The target was the flagellar protein FlgN from a Poribacteria bacterium, or possibly one domain of it. Its binding site was an extended, mostly helical surface on which leucines and isoleucines lay among charged and polar side chains.

Target sequence: MEKDLNLLRNLIEVAHQQTGLMLQAVEAEETKTLLRLLKGREAILSRIAKLMREIDEIPADILNRLRVIAKLNQTLLRGIGLKRREIAEIMAKNDIAGKMASKYKGEKGETFPMFIDISVG

Starting 89-residue minibinder: NLDAFFDFADAFRRRVAALESSGGFSLDDVAYLAELASDFYLDYILEVARRVRKRDDDDDDDDDDDDEDEADERLEVEIEKFVEFEARF

Computed backbone of the complex, before any changes:
Amino acid sequence: MEKDLNLLRNLIEVAHQQTGLMLQAVEAEETKTLLRLLKGREAILSRIAKLMREIDEIPADILNRLRVIAKLNQTLLRGIGLKRREIAEIMAKNDIAGKMASKYKGEKGETFPMFIDISVG
Amino acid sequence: NLDAFFDFADAFRRRVAALESSGGFSLDDVAYLAELASDFYLDYILEVARRVRKRDDDDDDDDDDDDEDEADERLEVEIEKFVEFEARF
């Protein structure tokens, strides 16, 4: 029982570090690093969930640590949203440049298919 | 309950493996999966922690009935978001 709580505290600390590193990876646009951290954090969070279901009482310090991770995760989500918007703007700019180049060369009066096979949400 | 949680975890892991196998994943692809995982795992874990912690509070009577249904409902909603995303692609 006491060892289960110590393991839980260690797993939470790892998840906290992983979340911070994910934020850094998003900001630095390190795609492979972000994917590795995402996989690793999933495994840690799954172990946390399993342990918490076996523990009758969770000390306040553990709940507070989880709240700290949740707050950092909100910062991560904001960083992800900003980065995804940046990417969308770059893609739109490149698409406009492609349309202008096609218009100069083609002059067909009908636009080329500009459909990207990306679902529109 | 736990079955729905691990069903999502398994689907998420399969999606990650498919992305790796594609050979051409982008930052946007990975960032989107990170967004989904963040919503799903942390919301579930924090809700479970709040349930178990409430058993120690002085105001025991008010809180026992609703939290199980709420956690299960949140988990089902997150699974539906993931399934809906896959159905679009």

The binder met this surface mainly through its first two helices and the loop between them. All mutations were made in the binder, and each variant was compared with the current lead, initially the starting design. All structures and outcomes were computed predictions, untested by experiment.

## Variant 1

Alanine in place of Val30, with leucine in place of Val48, was predicted to be damaging. On helix 2, Val30 had rested against target Thr31, Leu34 and Leu35, and Val48 against target Met52 and Arg53. The variant could not be placed reliably on the target, so no new contacts were available to explain the result.

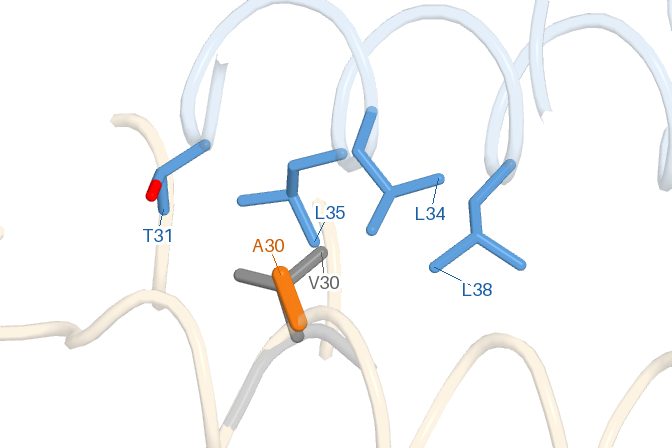
Alanine in place of Val30 near target Thr31, Leu34 and Leu35, with the old side chain gray, the new one orange and target residues blue. Here and below, any dashes link polar atoms that lie close in one sampled model; some don't hold up in repeat predictions, and the text doesn't count them.

## Variant 2

Glutamine in place of Tyr32 and isoleucine in place of Glu35 were predicted to be tolerated, without a gain, and were not kept. Gln32 only grazed target Arg84, against which the tyrosine had lain. Ile35 retained target Leu77 but lost Ile80 and the salt bridge to Arg84, suggesting that this charge pair was dispensable.

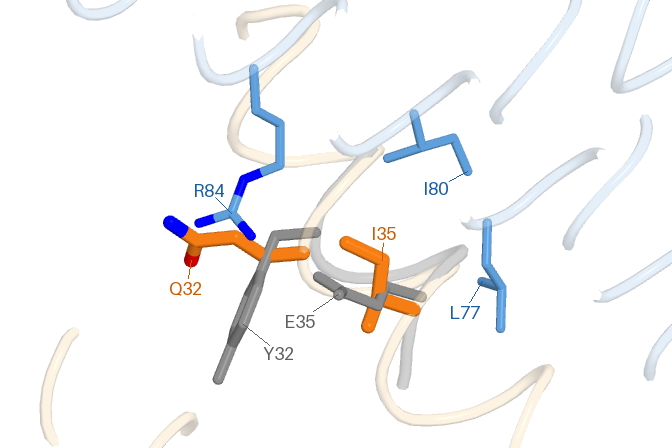
Glutamine in place of Tyr32 and isoleucine in place of Glu35, with target Leu77, Ile80 and Arg84.

## Variant 3

Leucine in place of Ala31 was predicted to boost binding, and this variant became the current lead. From helix 2, the alanine had reached only target Arg84, whereas leucine also met target Val26, Leu34, Ile80 and Lys83. The larger side chain probably filled a hollow lined by nonpolar residues and the hydrocarbon stems of the basic ones.

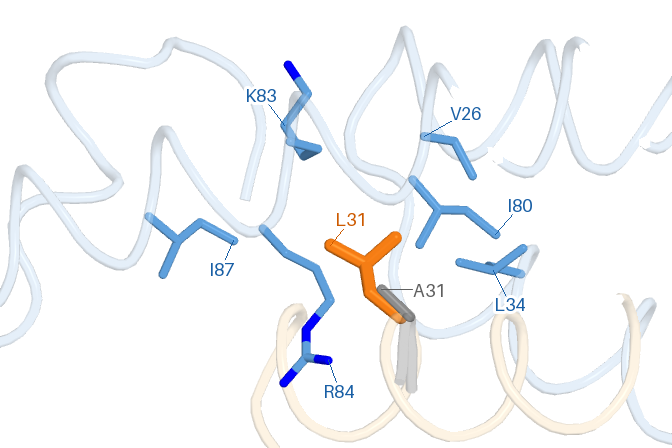
Leucine in place of Ala31, among target Val26, Leu34, Ile80, Lys83 and Arg84.

## Variant 4

Glutamine in place of both Glu35 and Leu42 was predicted to be advantageous, and both mutations were carried forward. Gln35 stayed against target Ile80 and exchanged the salt bridge to target Arg84 for a hydrogen bond. Further along helix 2, Leu42 had touched target Leu45, Ile69 and Asn73. Gln42 instead lay against target Ala70 and Gln74, hydrogen bonding to Asn73 and the Ala70 backbone. An amide plausibly suited this polar patch, but the binder also shifted on the target, and neither mutation was tested alone.

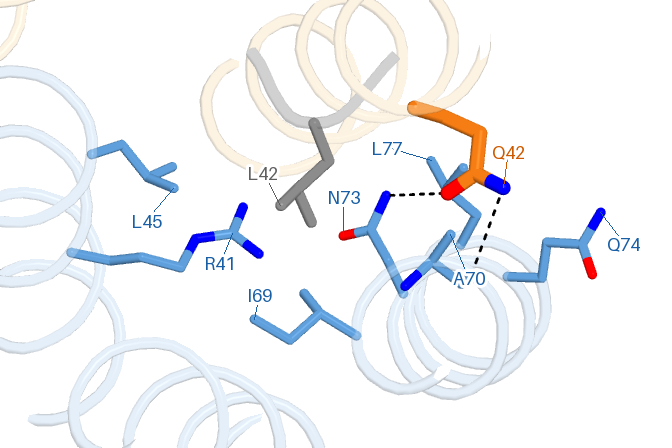
Glutamine in place of Leu42, near target Ile69, Ala70, Asn73 and Gln74.

## Variant 5

Glutamine in place of Tyr41 and arginine in place of Asp56 gave a predicted boost in binding and entered the current lead. Gln41 preserved the tyrosine's contact with target Leu45 and added a hydrogen bond to target Arg41. Late in helix 2, where Asp56 had lacked a stable partner, the longer arginine hydrogen bonded to the backbone of target Ile58. Either bond could have contributed, as could new contacts elsewhere with target Leu35, Leu38 and Lys39.

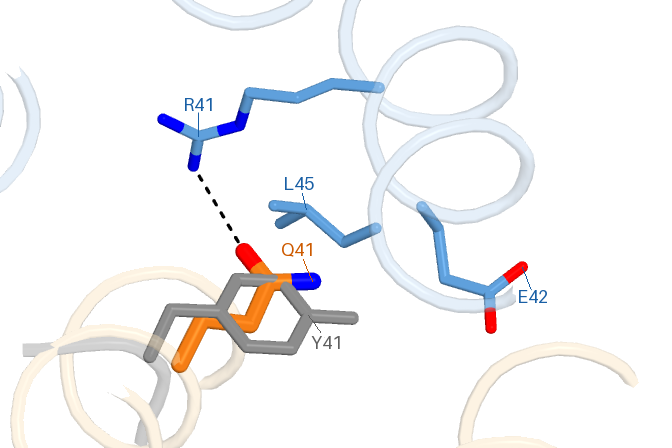
Glutamine in place of Tyr41, beside target Arg41, Glu42 and Leu45.

## Variant 6

Alanine in place of Ser38, isoleucine in place of Ala49 and glycine in place of Asp59 were together predicted to be advantageous, and all were retained. Ala38 gave up the serine's hydrogen bond to target Arg41 but kept a backbone hydrogen bond to target Asn73 and contact with Leu77. Binder Ala49 had merely brushed target Leu63, while isoleucine settled against target Leu66 and Arg67. Loop position 59 had no persistent contact before or after. The added nonpolar packing was a plausible cause, although it was not isolated.

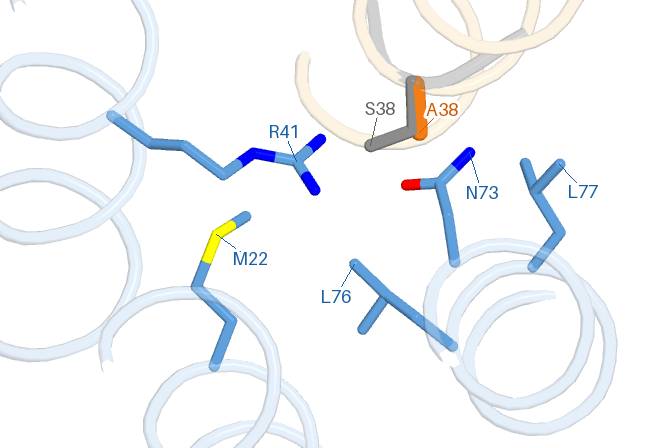
Alanine in place of Ser38, with target Arg41, Asn73 and Leu77.

## Variant 7

Lysine in place of Val30 was predicted to diminish binding and was discarded. It still touched target Thr31 and Leu35 but lost Leu34, and several helix 1 contacts rearranged. A long, charged side chain probably fitted this largely nonpolar patch less well than compact valine.

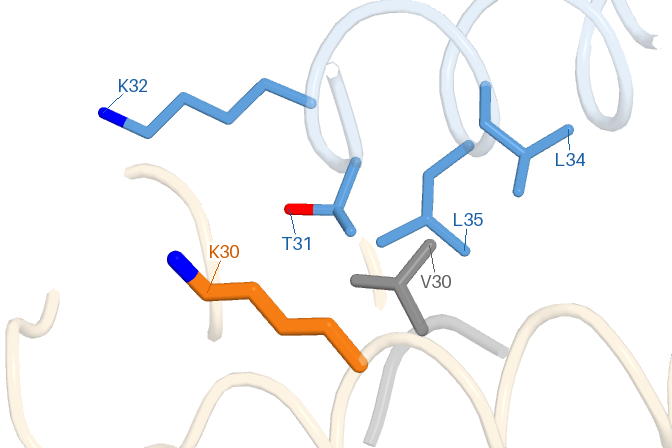
Lysine in place of Val30, near target Thr31, Lys32, Leu34 and Leu35.

## Variant 8

With alanine in place of Phe6 and leucine in place of Val48, predicted binding was essentially unchanged, and the current lead stood. Removing the ring from helix 1 abolished its contacts with target Ala49, Lys50 and Arg53. Leu48 met target Ala49, where valine had met target Met52. Either the ring contributed little or the leucine compensated for its loss.

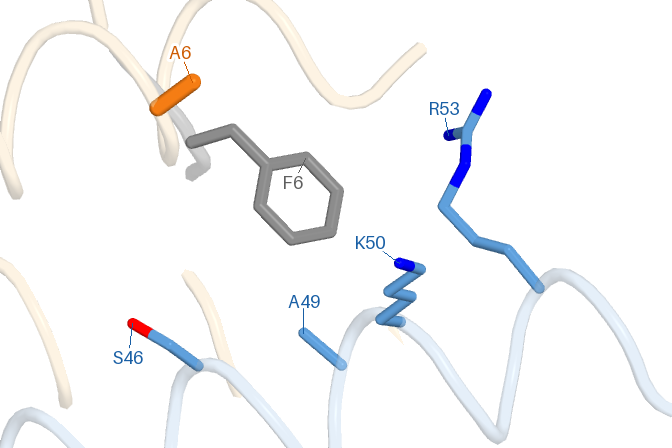
Alanine in place of Phe6, with target Ala49, Lys50 and Arg53.

## Variant 9

Combining lysine in place of Val30 with leucine in place of Val48 was predicted to be damaging. Leu48 touched target Ala49 as well as Met52, but Lys30 again missed target Leu34. The leucine evidently did not rescue the lysine, and neither was kept.

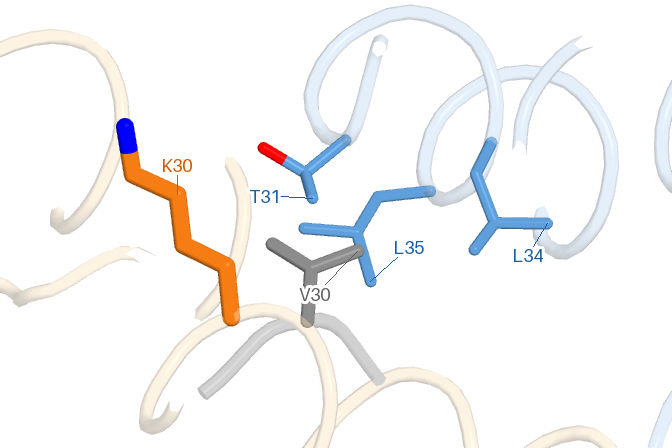
Lysine in place of Val30, beside target Thr31, Leu34 and Leu35.

## Variant 10

Alanine in place of Asp3 and methionine in place of Glu20 were predicted to diminish binding sharply and were dropped. These helix 1 acids had formed salt bridges with target Arg53 and Lys39, respectively. Ala3 made no lasting contact, and Met20 retained only target Leu35. Losing charge pairing at both ends of the helix probably explained the decline, although the share of each mutation was unknown.

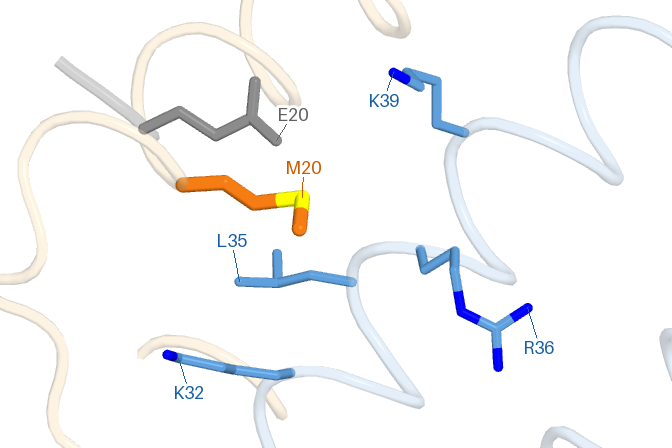
Methionine in place of Glu20, near target Leu35 and Lys39.

## Variant 11

Asparagine in place of Phe12, together with threonine in place of Val16, was predicted to be damaging, leaving the current lead unchanged. In mid-helix 1, Phe12 had covered target Leu38, Lys39 and Glu42, whereas asparagine scarcely reached Glu42. Thr16 maintained the valine's contact with target Lys39. Binder Leu33 and Ala34 also lost target Leu38, hinting that the ring supported neighbouring packing.

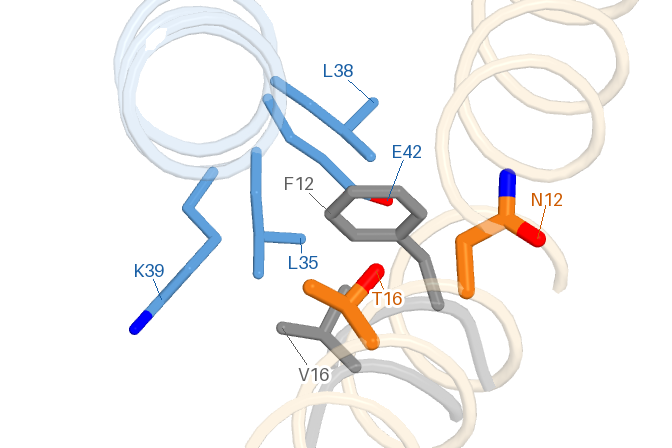
Asparagine in place of Phe12 and threonine in place of Val16, with target Leu38, Lys39 and Glu42.

## Variant 12

On its own, glutamine in place of Phe12 was predicted to diminish binding and was not adopted. It made only glancing contact with target Leu38 and Glu42, and binder Leu33 again parted from target Leu38. This single mutation supported the inference that a polar amide could not replace the broad nonpolar face of the ring.

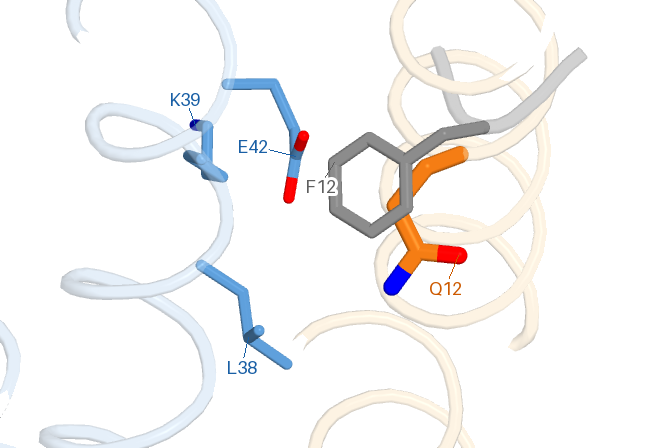
Glutamine in place of Phe12, beside target Leu38, Lys39 and Glu42.

## Variant 13

Arginine in place of Asp7, lysine in place of Val30 and glutamate in place of Leu46 were predicted to be damaging as a set, and none was retained. Position 7 engaged the target in neither form, and position 46 traded a faint contact with target Ala70 for one with Gln74. Lys30, once more without target Leu34, was the likeliest cause, given its effect alone.

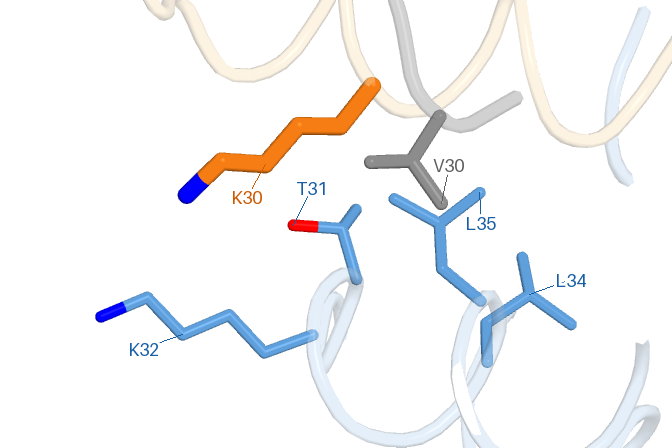
Lysine in place of Val30, with target Thr31, Lys32, Leu34 and Leu35.

## Variant 14

Serine in place of Asp28 and leucine in place of Val52 were predicted to be tolerated but did not displace the current lead. Early in helix 2, Asp28 had touched target Ile87 and formed a salt bridge with Arg84, while serine only skimmed target Ile87 and Met91. Leu52 kept the valine's partners, target Ile58 and Leu63. Again, a salt bridge to target Arg84 appeared expendable.

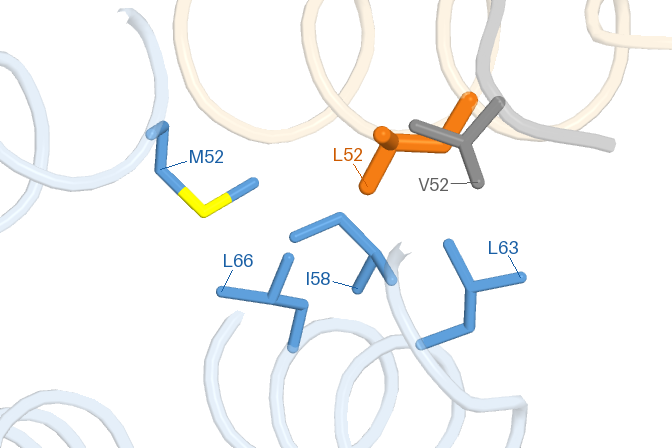
Leucine in place of Val52, near target Met52, Ile58 and Leu63.

## Variant 15

Glutamate in place of Leu31, with isoleucine in place of Val52, was predicted to be severely damaging, and the pair was rejected. Glu31 hydrogen bonded to target Thr31 and stayed against Arg84, but lost target Val26, Ile80 and Lys83. Ile52 preserved the valine's contacts and added target Met52. The more probable cause was therefore a carboxylate at a position that favored nonpolar packing.

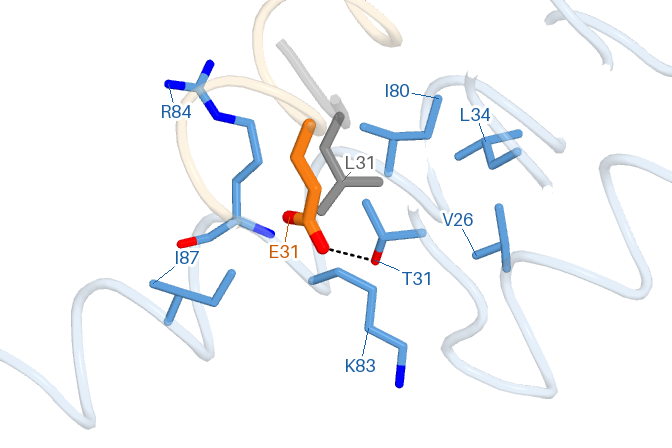
Glutamate in place of Leu31, among target Val26, Thr31, Ile80, Lys83 and Arg84.

## Variant 16

Phenylalanine in place of Leu19 and tyrosine in place of both Gln35 and Asp39 were predicted to diminish binding greatly and were not kept. Phe19 lost the leucine's contact with target Leu35. Tyr35 lay against target Leu77 and Ile80 without the hydrogen bond to Arg84, and Tyr39 hardly reached target Leu77, on which the aspartate had rested. The rings may have been too bulky, but their effects could not be separated.

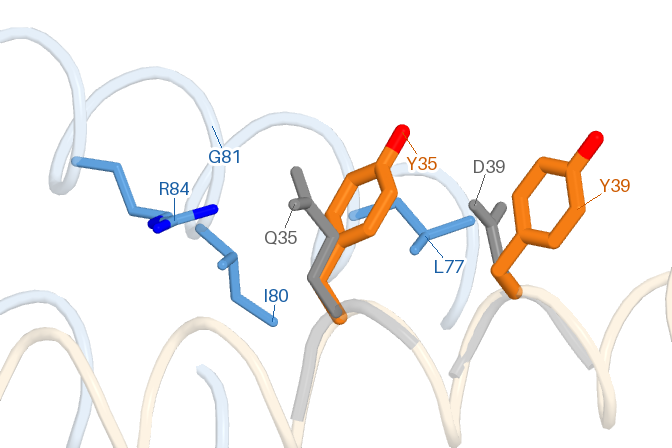
Tyrosine in place of Gln35 and Asp39, with target Leu77, Ile80 and Arg84.

## Final design and target preferences

Variant 6 was the best design overall and was predicted to bind far better than the start. It carried Leu31, Gln35, Ala38, Gln41, Gln42, Ile49, Arg56 and Gly59.

Final sequence: NLDAFFDFADAFRRRVAALESSGGFSLDDVLYLAQLAADFQQDYILEVIRRVRKRRDDGDDDDDDDDEDEADERLEVEIEKFVEFEARF

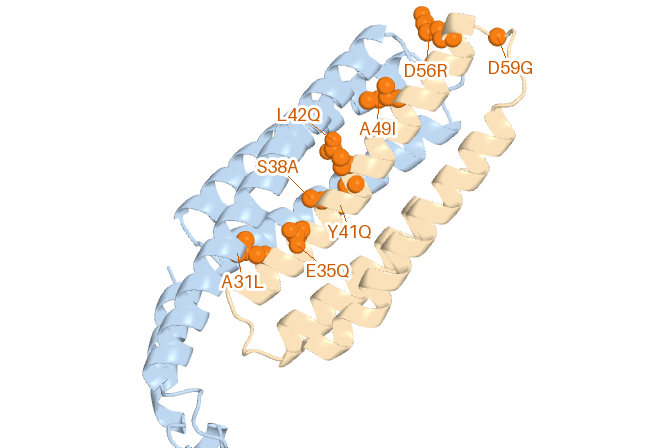
The final complex, with the target pale blue, the binder pale orange and side chains that differ from the start as orange spheres.

The predictions most clearly favored three nonpolar binder residues: phenylalanine at 12 over target Leu38, valine at 30 against target Leu34 and Leu35, and leucine at 31 beside target Val26 and Ile80. On the less direct evidence of combined mutations, they favored acids at binder positions 3 and 20, facing target Arg53 and Lys39, and glutamines at 35, 41 and 42, hydrogen bonding to target Arg84, Arg41 and Asn73. Binder Ile49, against target Leu66, and binder Arg56, reaching the target backbone, had similar support.

Binder positions 6, 28, 32, 48 and 52 appeared more permissive in the pairs that were tolerated. The predictions argued against lysine at 30 and amides at 12, and probably also against alanine at 30, glutamate at 31, removing the acids at 3 and 20 together, and placing aromatic rings jointly at 19, 35 and 39.